A phenylalanine on a helix of the tape measure chaperone lay in the middle of this site, ringed by side chains from a nanobody's CDR1 and CDR2. The structures and outcomes described here all came from computation, and none was measured.

Target sequence: MTREQYLTLCESLGQAPDPALLPAELEDFPEIVRVGITIYNNLLDQYVPGDLPAYIGKDKSSLPVLFEIYAITELVEKEFILNIINIFDTKAVQASKKRIEQLGKKSKTKPTTKPHSRPGGK

Starting nanobody: QVQLVEYGGGSVQAGGYLRLSCVASGSLSSIDIVGWYRQAPGKERELVASITSGGVTLYADSVKGRFTISRDNAKNTVYLQMNSLKPEDTAVYYCAALLLGLIIRQYWGQGTQVTVSS

Structure prediction before any mutation:
Amino acid sequence: MTREQYLTLCESLGQAPDPALLPAELEDFPEIVRVGITIYNNLLDQYVPGDLPAYIGKDKSSLPVLFEIYAITELVEKEFILNIINIFDTKAVQASKKRIEQLGKKSKTKPTTKPHSRPGGK
Amino acid sequence: QVQLVEYGGGSVQAGGYLRLSCVASGSLSSIDIVGWYRQAPGKERELVASITSGGVTLYADSVKGRFTISRDNAKNTVYLQMNSLKPEDTAVYYCAALLLGLIIRQYWGQGTQVTVSS
């Protein structure tokens, strides 16, 4: 969510923005971090097929081409950007696992508070 | 919420050394990137050194070989060891924390003055 999207949401809800939740803008970051985020967003997503596809992170096979496009030539810069990518991947994979676990639990339990509603989805 | 406080600034002769500390109010291990920045009068703020939670470091060309960034998660502290100081290193030095998530959050310290006299 961008700063503009957050501020627009707050305005539409009639709420004052919370300074602690205010998203940073990309230009607030050092260039290497901005490039790292851009490269991450240009990597292809990977999923395990199934009824509830599990996210397993980015396909990194295009990294050499993306490093060339963004003029990332030093090994230390490549290592730094790779570390940024891995931080995002780890968090995204963990979020996907938690979401799938929660959906699996709901599909196996019948809610007692809504007797005429369906059980949690399958 | 992360609060950062810088320590260790001061005045030193050219060729000298200083060690800056950045103490985090929360767990440092939850911070994905910590950077040291500096801003000289009339200049833009520039990144000096960065360290990730995985210990990967990056330095500006102007300080490479002279400055060393390190982190101590047990003390919730990131250090900047500054050796072979030059008058050009005179600036206010800031530490900043980056949390990489769905919302990227950045927190800044209030800064510490470093003055290098010739």

Numbering runs sequentially along each chain, with no antibody scheme. That phenylalanine was target F80, surrounded by binder I33, S50, T52, V56 and L58. The binder's CDR3 reached from target P23, A24 and F29 across to I87, F88 and K91, while its framework residues Y37 and L47 rested on target P30. Every change was made in the binder, on the template, meaning the best design up to that point.

## Variant 1: T52→S + L100→Q

When it came to T52→S + L100→Q, predicted binding got much worse. In the template, T52 lay against target F80 and hydrogen-bonded to N83, while L100 covered target I87 and F88. Serine lacks threonine's methyl group, and glutamine brings a polar amide to a greasy surface. Either could have hurt, but the variant could not be placed reliably on the target.

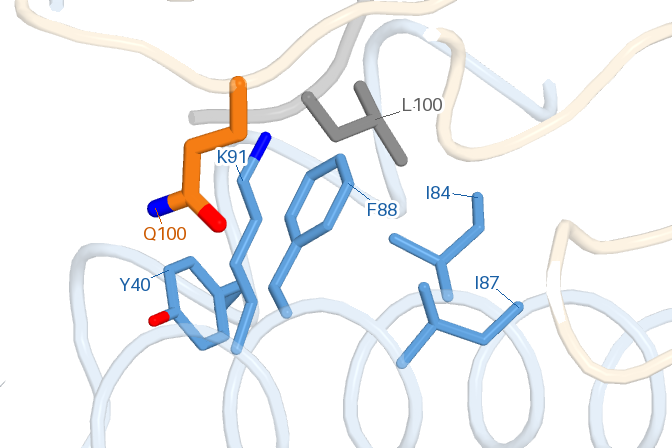
L100→Q near target I87, F88 and K91, with the old side chain gray, the new one orange and target residues blue. Dashes in these pictures mark polar contacts in a single prediction; the text goes by what most predictions agree on, which may be fewer bonds.

## Variant 2: L98→P + I103→T

The prediction for L98→P + I103→T, in summary, was a large setback. In CDR3, L98 had rested on target F29 and V33, and I103 on target P23. No trustworthy complex emerged to show new contacts. Proline shortens the hydrophobic reach and restricts the backbone, so it may have distorted the loop, although the more polar threonine could have contributed.

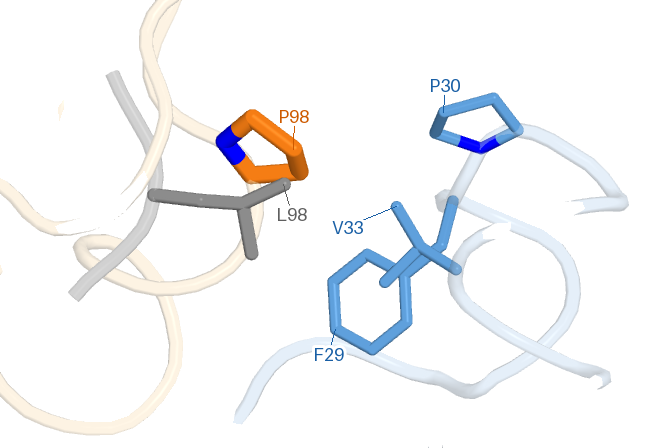
L98→P laid onto the template's pose, with target F29, P30 and V33.

## Variant 3: G101→V + I104→R

If tested, G101→V + I104→R would be expected to come out behind the template. V101 gained packing on target F88 and K91, but binder L100 lost its contact with I87 and its backbone hydrogen bond to K91. I104 had paired backbone to backbone with target A24 and leaned on F29 and I37, all of which arginine merely grazed. A long, charged side chain probably suited that nonpolar patch poorly.

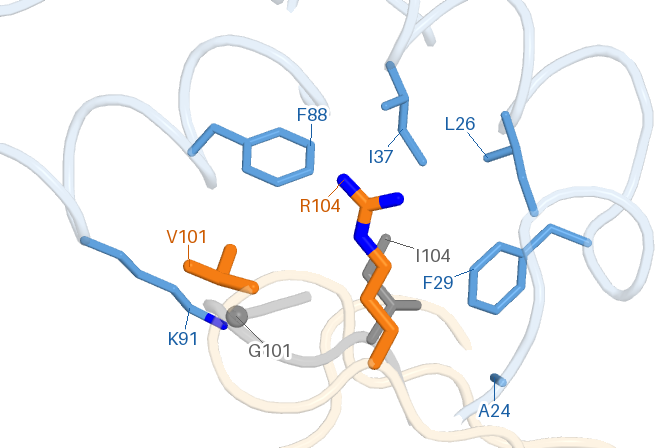
G101→V and I104→R among target A24, F29, I37, F88 and K91.

## Variant 4: D32→Y + T57→D

With D32→Y + T57→D introduced, the computed verdict for binding was severe impairment. D32, in CDR1, had touched target I87 and formed a salt bridge with K91, which neutral tyrosine cannot reproduce. T57, in CDR2, had only brushed target F80. That made the lost charge pair the likelier cause, though the binder's position was too uncertain to check.

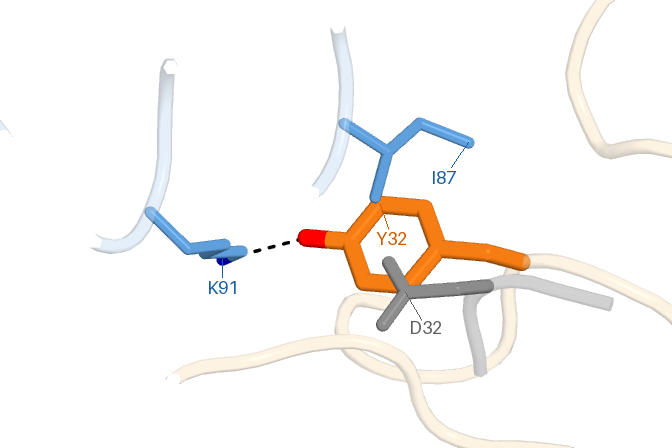
D32→Y beside target I87 and K91.

## Variant 5: D32→S + I104→V

What D32→S + I104→V did to predicted binding was reduce it. S32 still touched target I87 but made no salt bridge with K91, and binder L100's backbone bond to that lysine also disappeared. V104 kept the backbone pairing with target A24 and the contact with F29, exchanging I37 for F88. The weaker hold on the lysine seemed the more plausible cost.

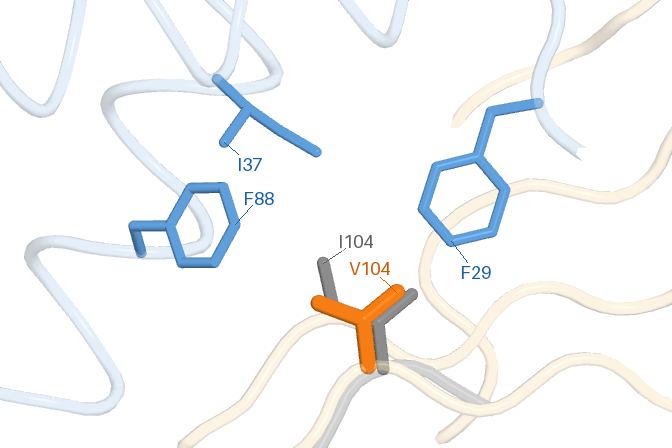
I104→V with target F29, I37 and F88.

## Variant 6: L98→R + I103→L

As for L98→R + I103→L, modelled binding became far poorer, and no dependable arrangement of the two proteins was found. Leucine preserved the hydrophobic character of the residue that had faced target P23. Arginine was the more drastic change, and plausibly the more damaging, since it put a charge where L98 had met the nonpolar target residues F29 and V33.

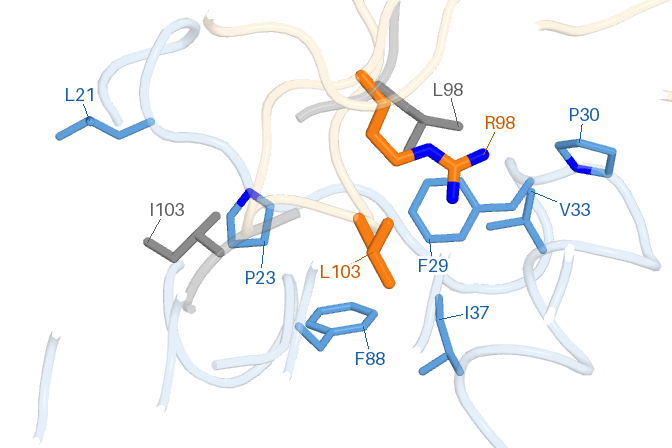
L98→R and I103→L laid onto the template's pose, near target P23, F29 and V33.

## Variant 7: D32→G + L100→S

In short, D32→G + L100→S was a major predicted setback. Both original residues had engaged target I87 and K91, and L100 had also covered F88. Trimming them removed a negative charge and a hydrophobic side chain from the same region. Probably too little remained to hold that end of the target helix, but there was no reliable structure to inspect.

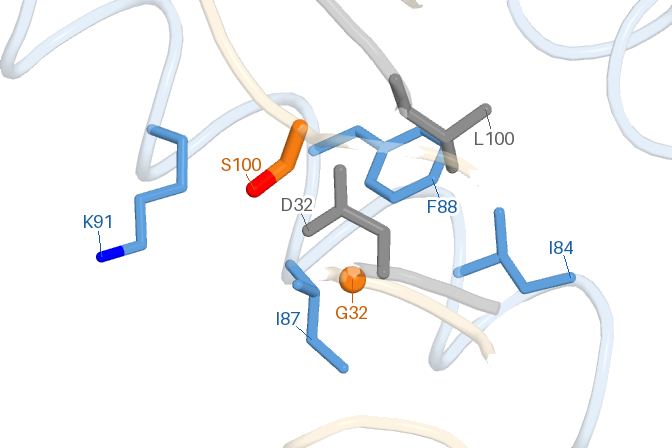
D32→G and L100→S facing target I84, I87, F88 and K91.

## Variant 8: G54→R + L58→R

Put to a test, G54→R + L58→R would be expected to fall far behind the template. In CDR2, R54 gained packing on target N83, and R58 formed a salt bridge with target E77 while still touching I32 and F80. However, leucine's contact with target V76 was gone. The new charge pair may not have repaid the cost of stripping water from arginine in a largely hydrophobic spot.

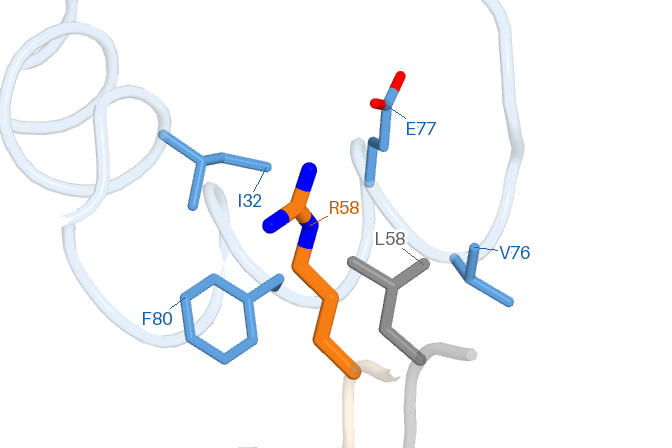
L58→R among target I32, V76, E77 and F80.

## Variant 9: S53→A + L98→P

Once S53→A + L98→P was introduced, the verdict was heavy impairment of predicted binding. S53, in CDR2, had scarcely reached target I87, whereas L98 had sat against target F29 and V33. As in variant 2, the proline-bearing design found no convincing placement. The repeat with a different partner strengthened the suspicion of proline without isolating it.

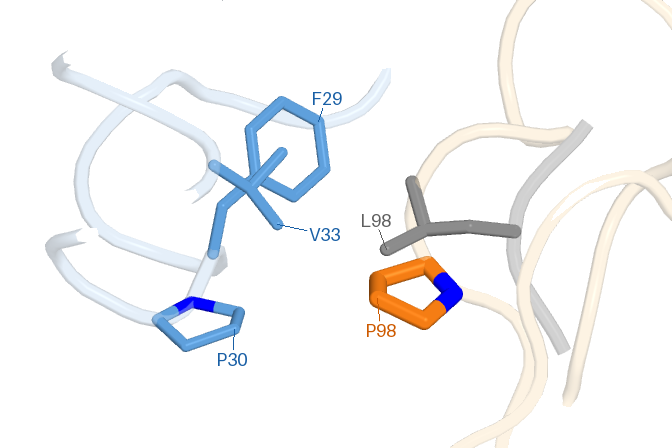
L98→P superimposed on the template's pose, beside target F29, P30 and V33.

## Variant 10: S50→Y + T52→S

The effect of S50→Y + T52→S was to lower modelled binding. Y50 kept serine's contact with target F80 and extended to P30, I32 and V33. S52 retained the hydrogen bond to target N83 but gave up threonine's packing on F80 and N83. That loss may have outweighed the gain, or the rigid tyrosine ring may have fitted awkwardly.

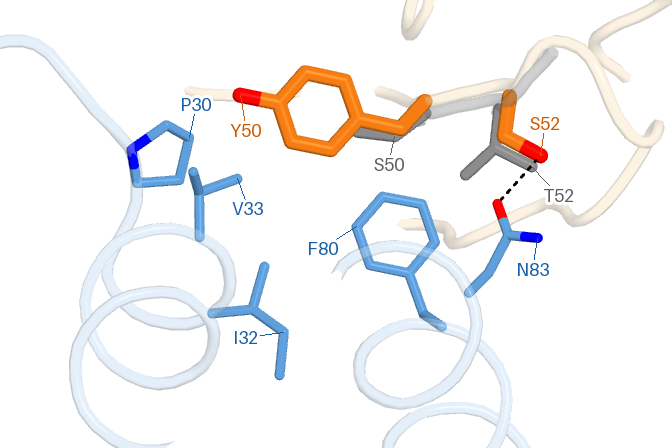
S50→Y and T52→S with target P30, I32, V33, F80 and N83.

## Variant 11: G101→W + R105→I

When it came to G101→W + R105→I, predicted binding got worse. Tryptophan lay against target K91, which glycine had only skimmed. R105 had lightly touched target A20 and L21, and isoleucine found no lasting contact. The binder also shifted on the target, perhaps to accommodate a bulky ring where CDR3 had carried no side chain.

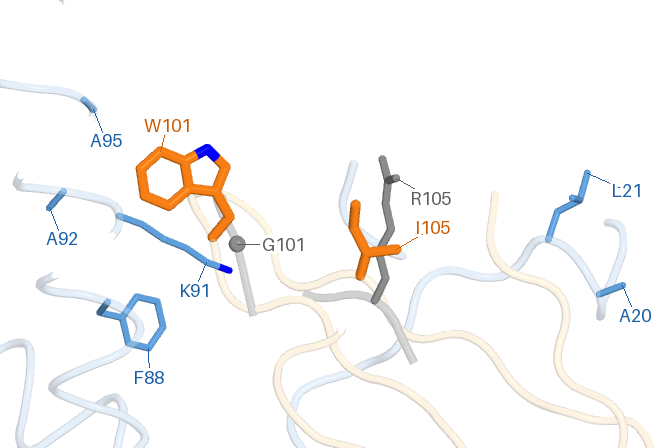
G101→W and R105→I with target A20, L21, F88 and K91.

## Variant 12: L58→A + L100→F

The computed summary for L58→A + L100→F was a large setback. Alanine gave up leucine's packing on target I32, V76, E77 and F80, keeping just a glancing touch on V76. F100 still covered target I87 and F88 but lacked the backbone bond to K91. The binder moved, gaining some packing elsewhere while its L47 left target P30 and its T52 lost both F80 and the bond to N83. A gap at one position and extra bulk at the other may have unseated it.

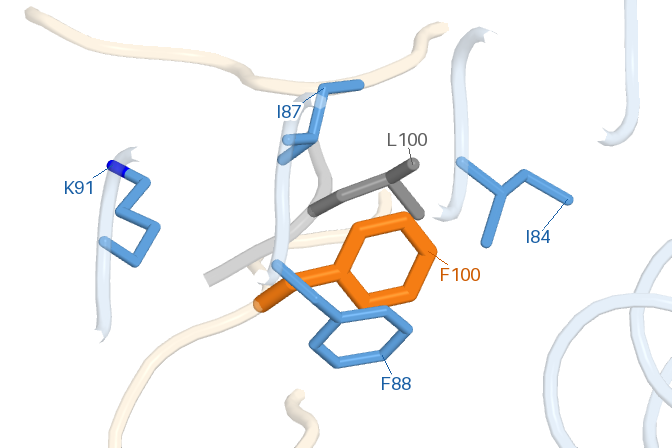
L100→F against target I84, I87, F88 and K91.

## Variant 13: I103→V + I104→N

If tested, I103→V + I104→N would be expected to come out ahead of the template. V103 stayed on target P23 and also reached M1. N104 kept the backbone pairing with target A24 and the packing on F29, though it let go of I37, and binder L100 left target I87.

New hydrogen bonds ran from binder L102, R105 and Y107 to the backbone of target M1, L21 and A20, respectively. The smaller side chains may have let CDR3 settle along this part of the target. Both changes were carried forward as the new template.

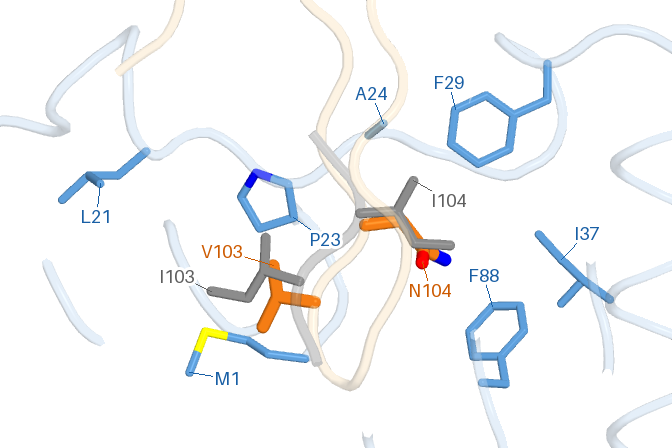
I103→V and I104→N near target M1, P23, A24, F29 and I37.

## Variant 14: T57→S + L100→I

With T57→S + L100→I introduced, the predicted verdict for binding was impairment. Binder position 57 remained at the fringe of target F80. I100 kept leucine's contacts with target F88 and K91 and regained I87. The losses lay elsewhere: binder I33 traded target F80 for V33, binder Y37 left P30, and binder Y107 lost its bond to A20. Isoleucine branches close to the backbone and may have nudged the surrounding loops.

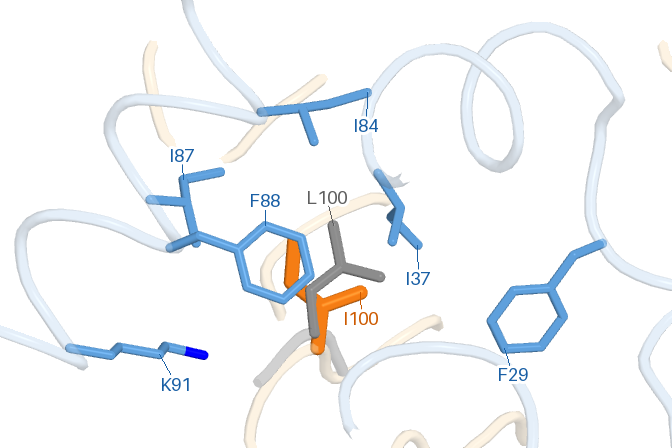
L100→I with target F29, I87, F88 and K91.

## Variant 15: S50→M + R105→Y

What S50→M + R105→Y did to predicted binding was improve it. M50 held target F80 and also reached P30 and V33, a nonpolar surface suited to its flexible side chain. Y105 gave up arginine's hydrogen bond to target L21 but spread over L21, L22 and P23. Binder L100 picked up target F29, while binder L102 lost its bond to M1. Broader hydrophobic packing probably outweighed the lost bonds, though neither change could be credited alone. Both joined the template.

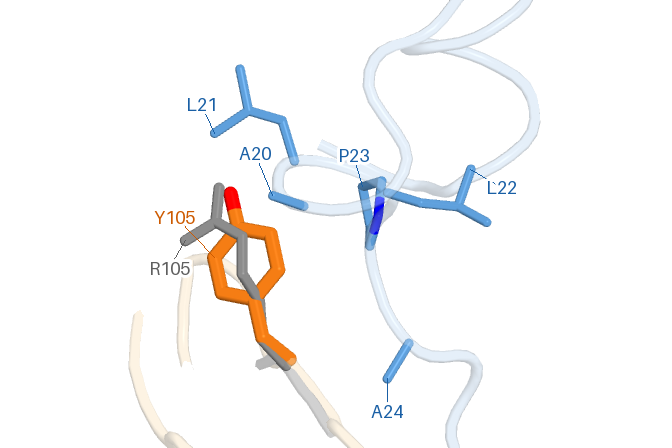
R105→Y along target L21, L22 and P23.

## Variant 16: D32→Y + N104→S

As for D32→Y + N104→S, computed binding got much worse. S104 preserved asparagine's contacts with target A24 and F29. Y32, by contrast, made no stable contact, forfeiting target I87 and the salt bridge with K91. Binder L100's bond to K91 and binder Y37's packing on target P30 went too. As in variant 5, the contacts pointed toward the missing aspartate.

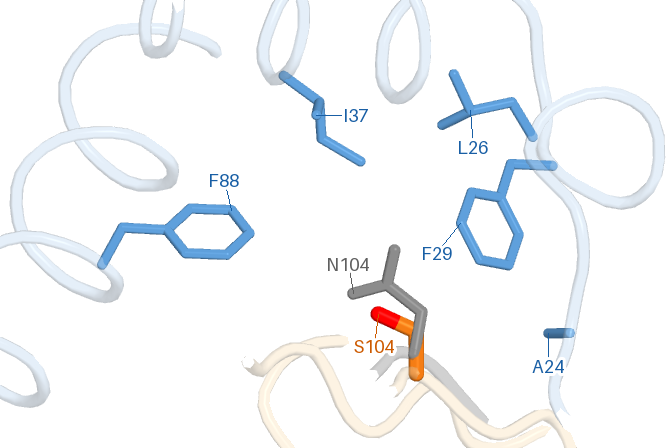
N104→S near target A24, L26 and F29.

## Variant 17: L58→V + L100→Q

In summary, L58→V + L100→Q was a steep predicted setback. The shorter V58 reached target F80 but no longer I32, V76 or E77. Q100 lay against target F88 and K91, without leucine's contact with F29 or the backbone bond to K91. Binder I33, Y37 and V103 also lost packing. The length and nonpolar character of the two leucines may have helped seat the wider interface.

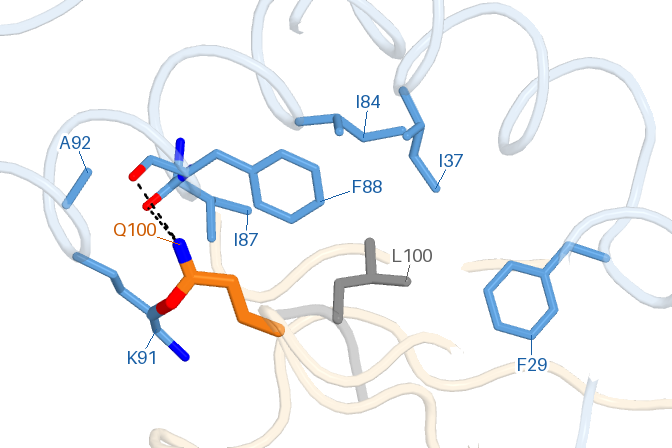
L100→Q among target F29, I87, F88 and K91.

## Variant 18: G101→D + Y105→R

In a test, G101→D + Y105→R would be expected to trail the template. D101 only grazed target F88 and K91, forming no salt bridge. Restoring arginine removed tyrosine's packing on target L21, L22 and P23. Binder L100 moved from target F29 to I84 and I87, binder N104 lost its backbone pairing with A24, and binder Y37 left P30. CDR3 appeared to have loosened from the target's loop.

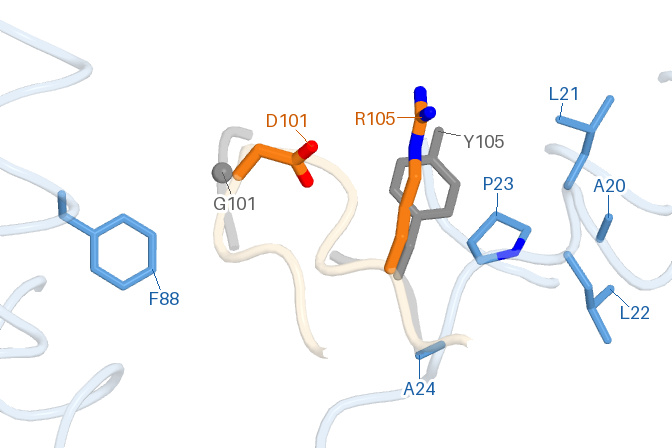
G101→D and Y105→R with target L21, L22, P23, A24 and F88.

## What the predictions favored

The best design was variant 15, which carried S50→M + I103→V + I104→N + R105→Y. It was predicted to bind far better than the starting nanobody, and its interface was modelled with confidence.

Final sequence: QVQLVEYGGGSVQAGGYLRLSCVASGSLSSIDIVGWYRQAPGKERELVAMITSGGVTLYADSVKGRFTISRDNAKNTVYLQMNSLKPEDTAVYYCAALLLGLVNYQYWGQGTQVTVSS

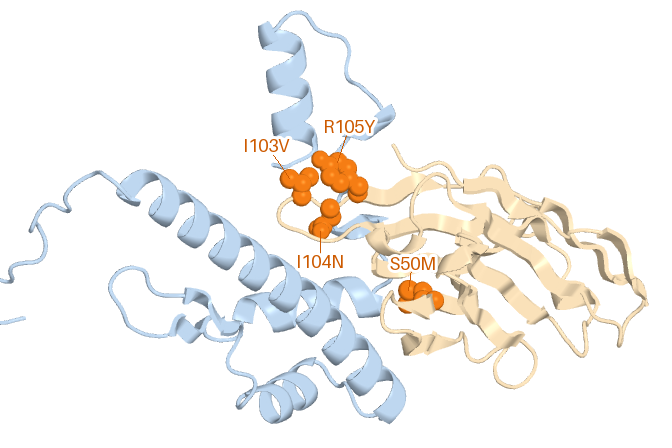
The final complex, with the target pale blue, the binder pale orange and side chains that differ from the start as orange spheres.

Because changes always came in pairs, the preferences of single positions remained inferences. The predictions favored a hydrophobic core of binder leucines: L58 against target I32, V76 and F80, L98 against F29 and V33, and L100 against F29 and F88. Around that core, they favored binder D32 for its salt bridge with target K91, T52 for both packing and hydrogen bonding at target N83, and glycine at binder position 101.

The gains came with a flexible, nonpolar methionine at binder position 50, an aromatic ring at 105 lying along target L21 to P23, and the compact pair V103 and N104, with the backbone bond to target A24 intact. By these predictions, the things to avoid were shortening the core leucines or making them polar or charged, putting proline at 98, branching or enlarging 100, removing the charge at 32, and adding a side chain at 101. New contacts, even a salt bridge, did not make up for disturbing that core.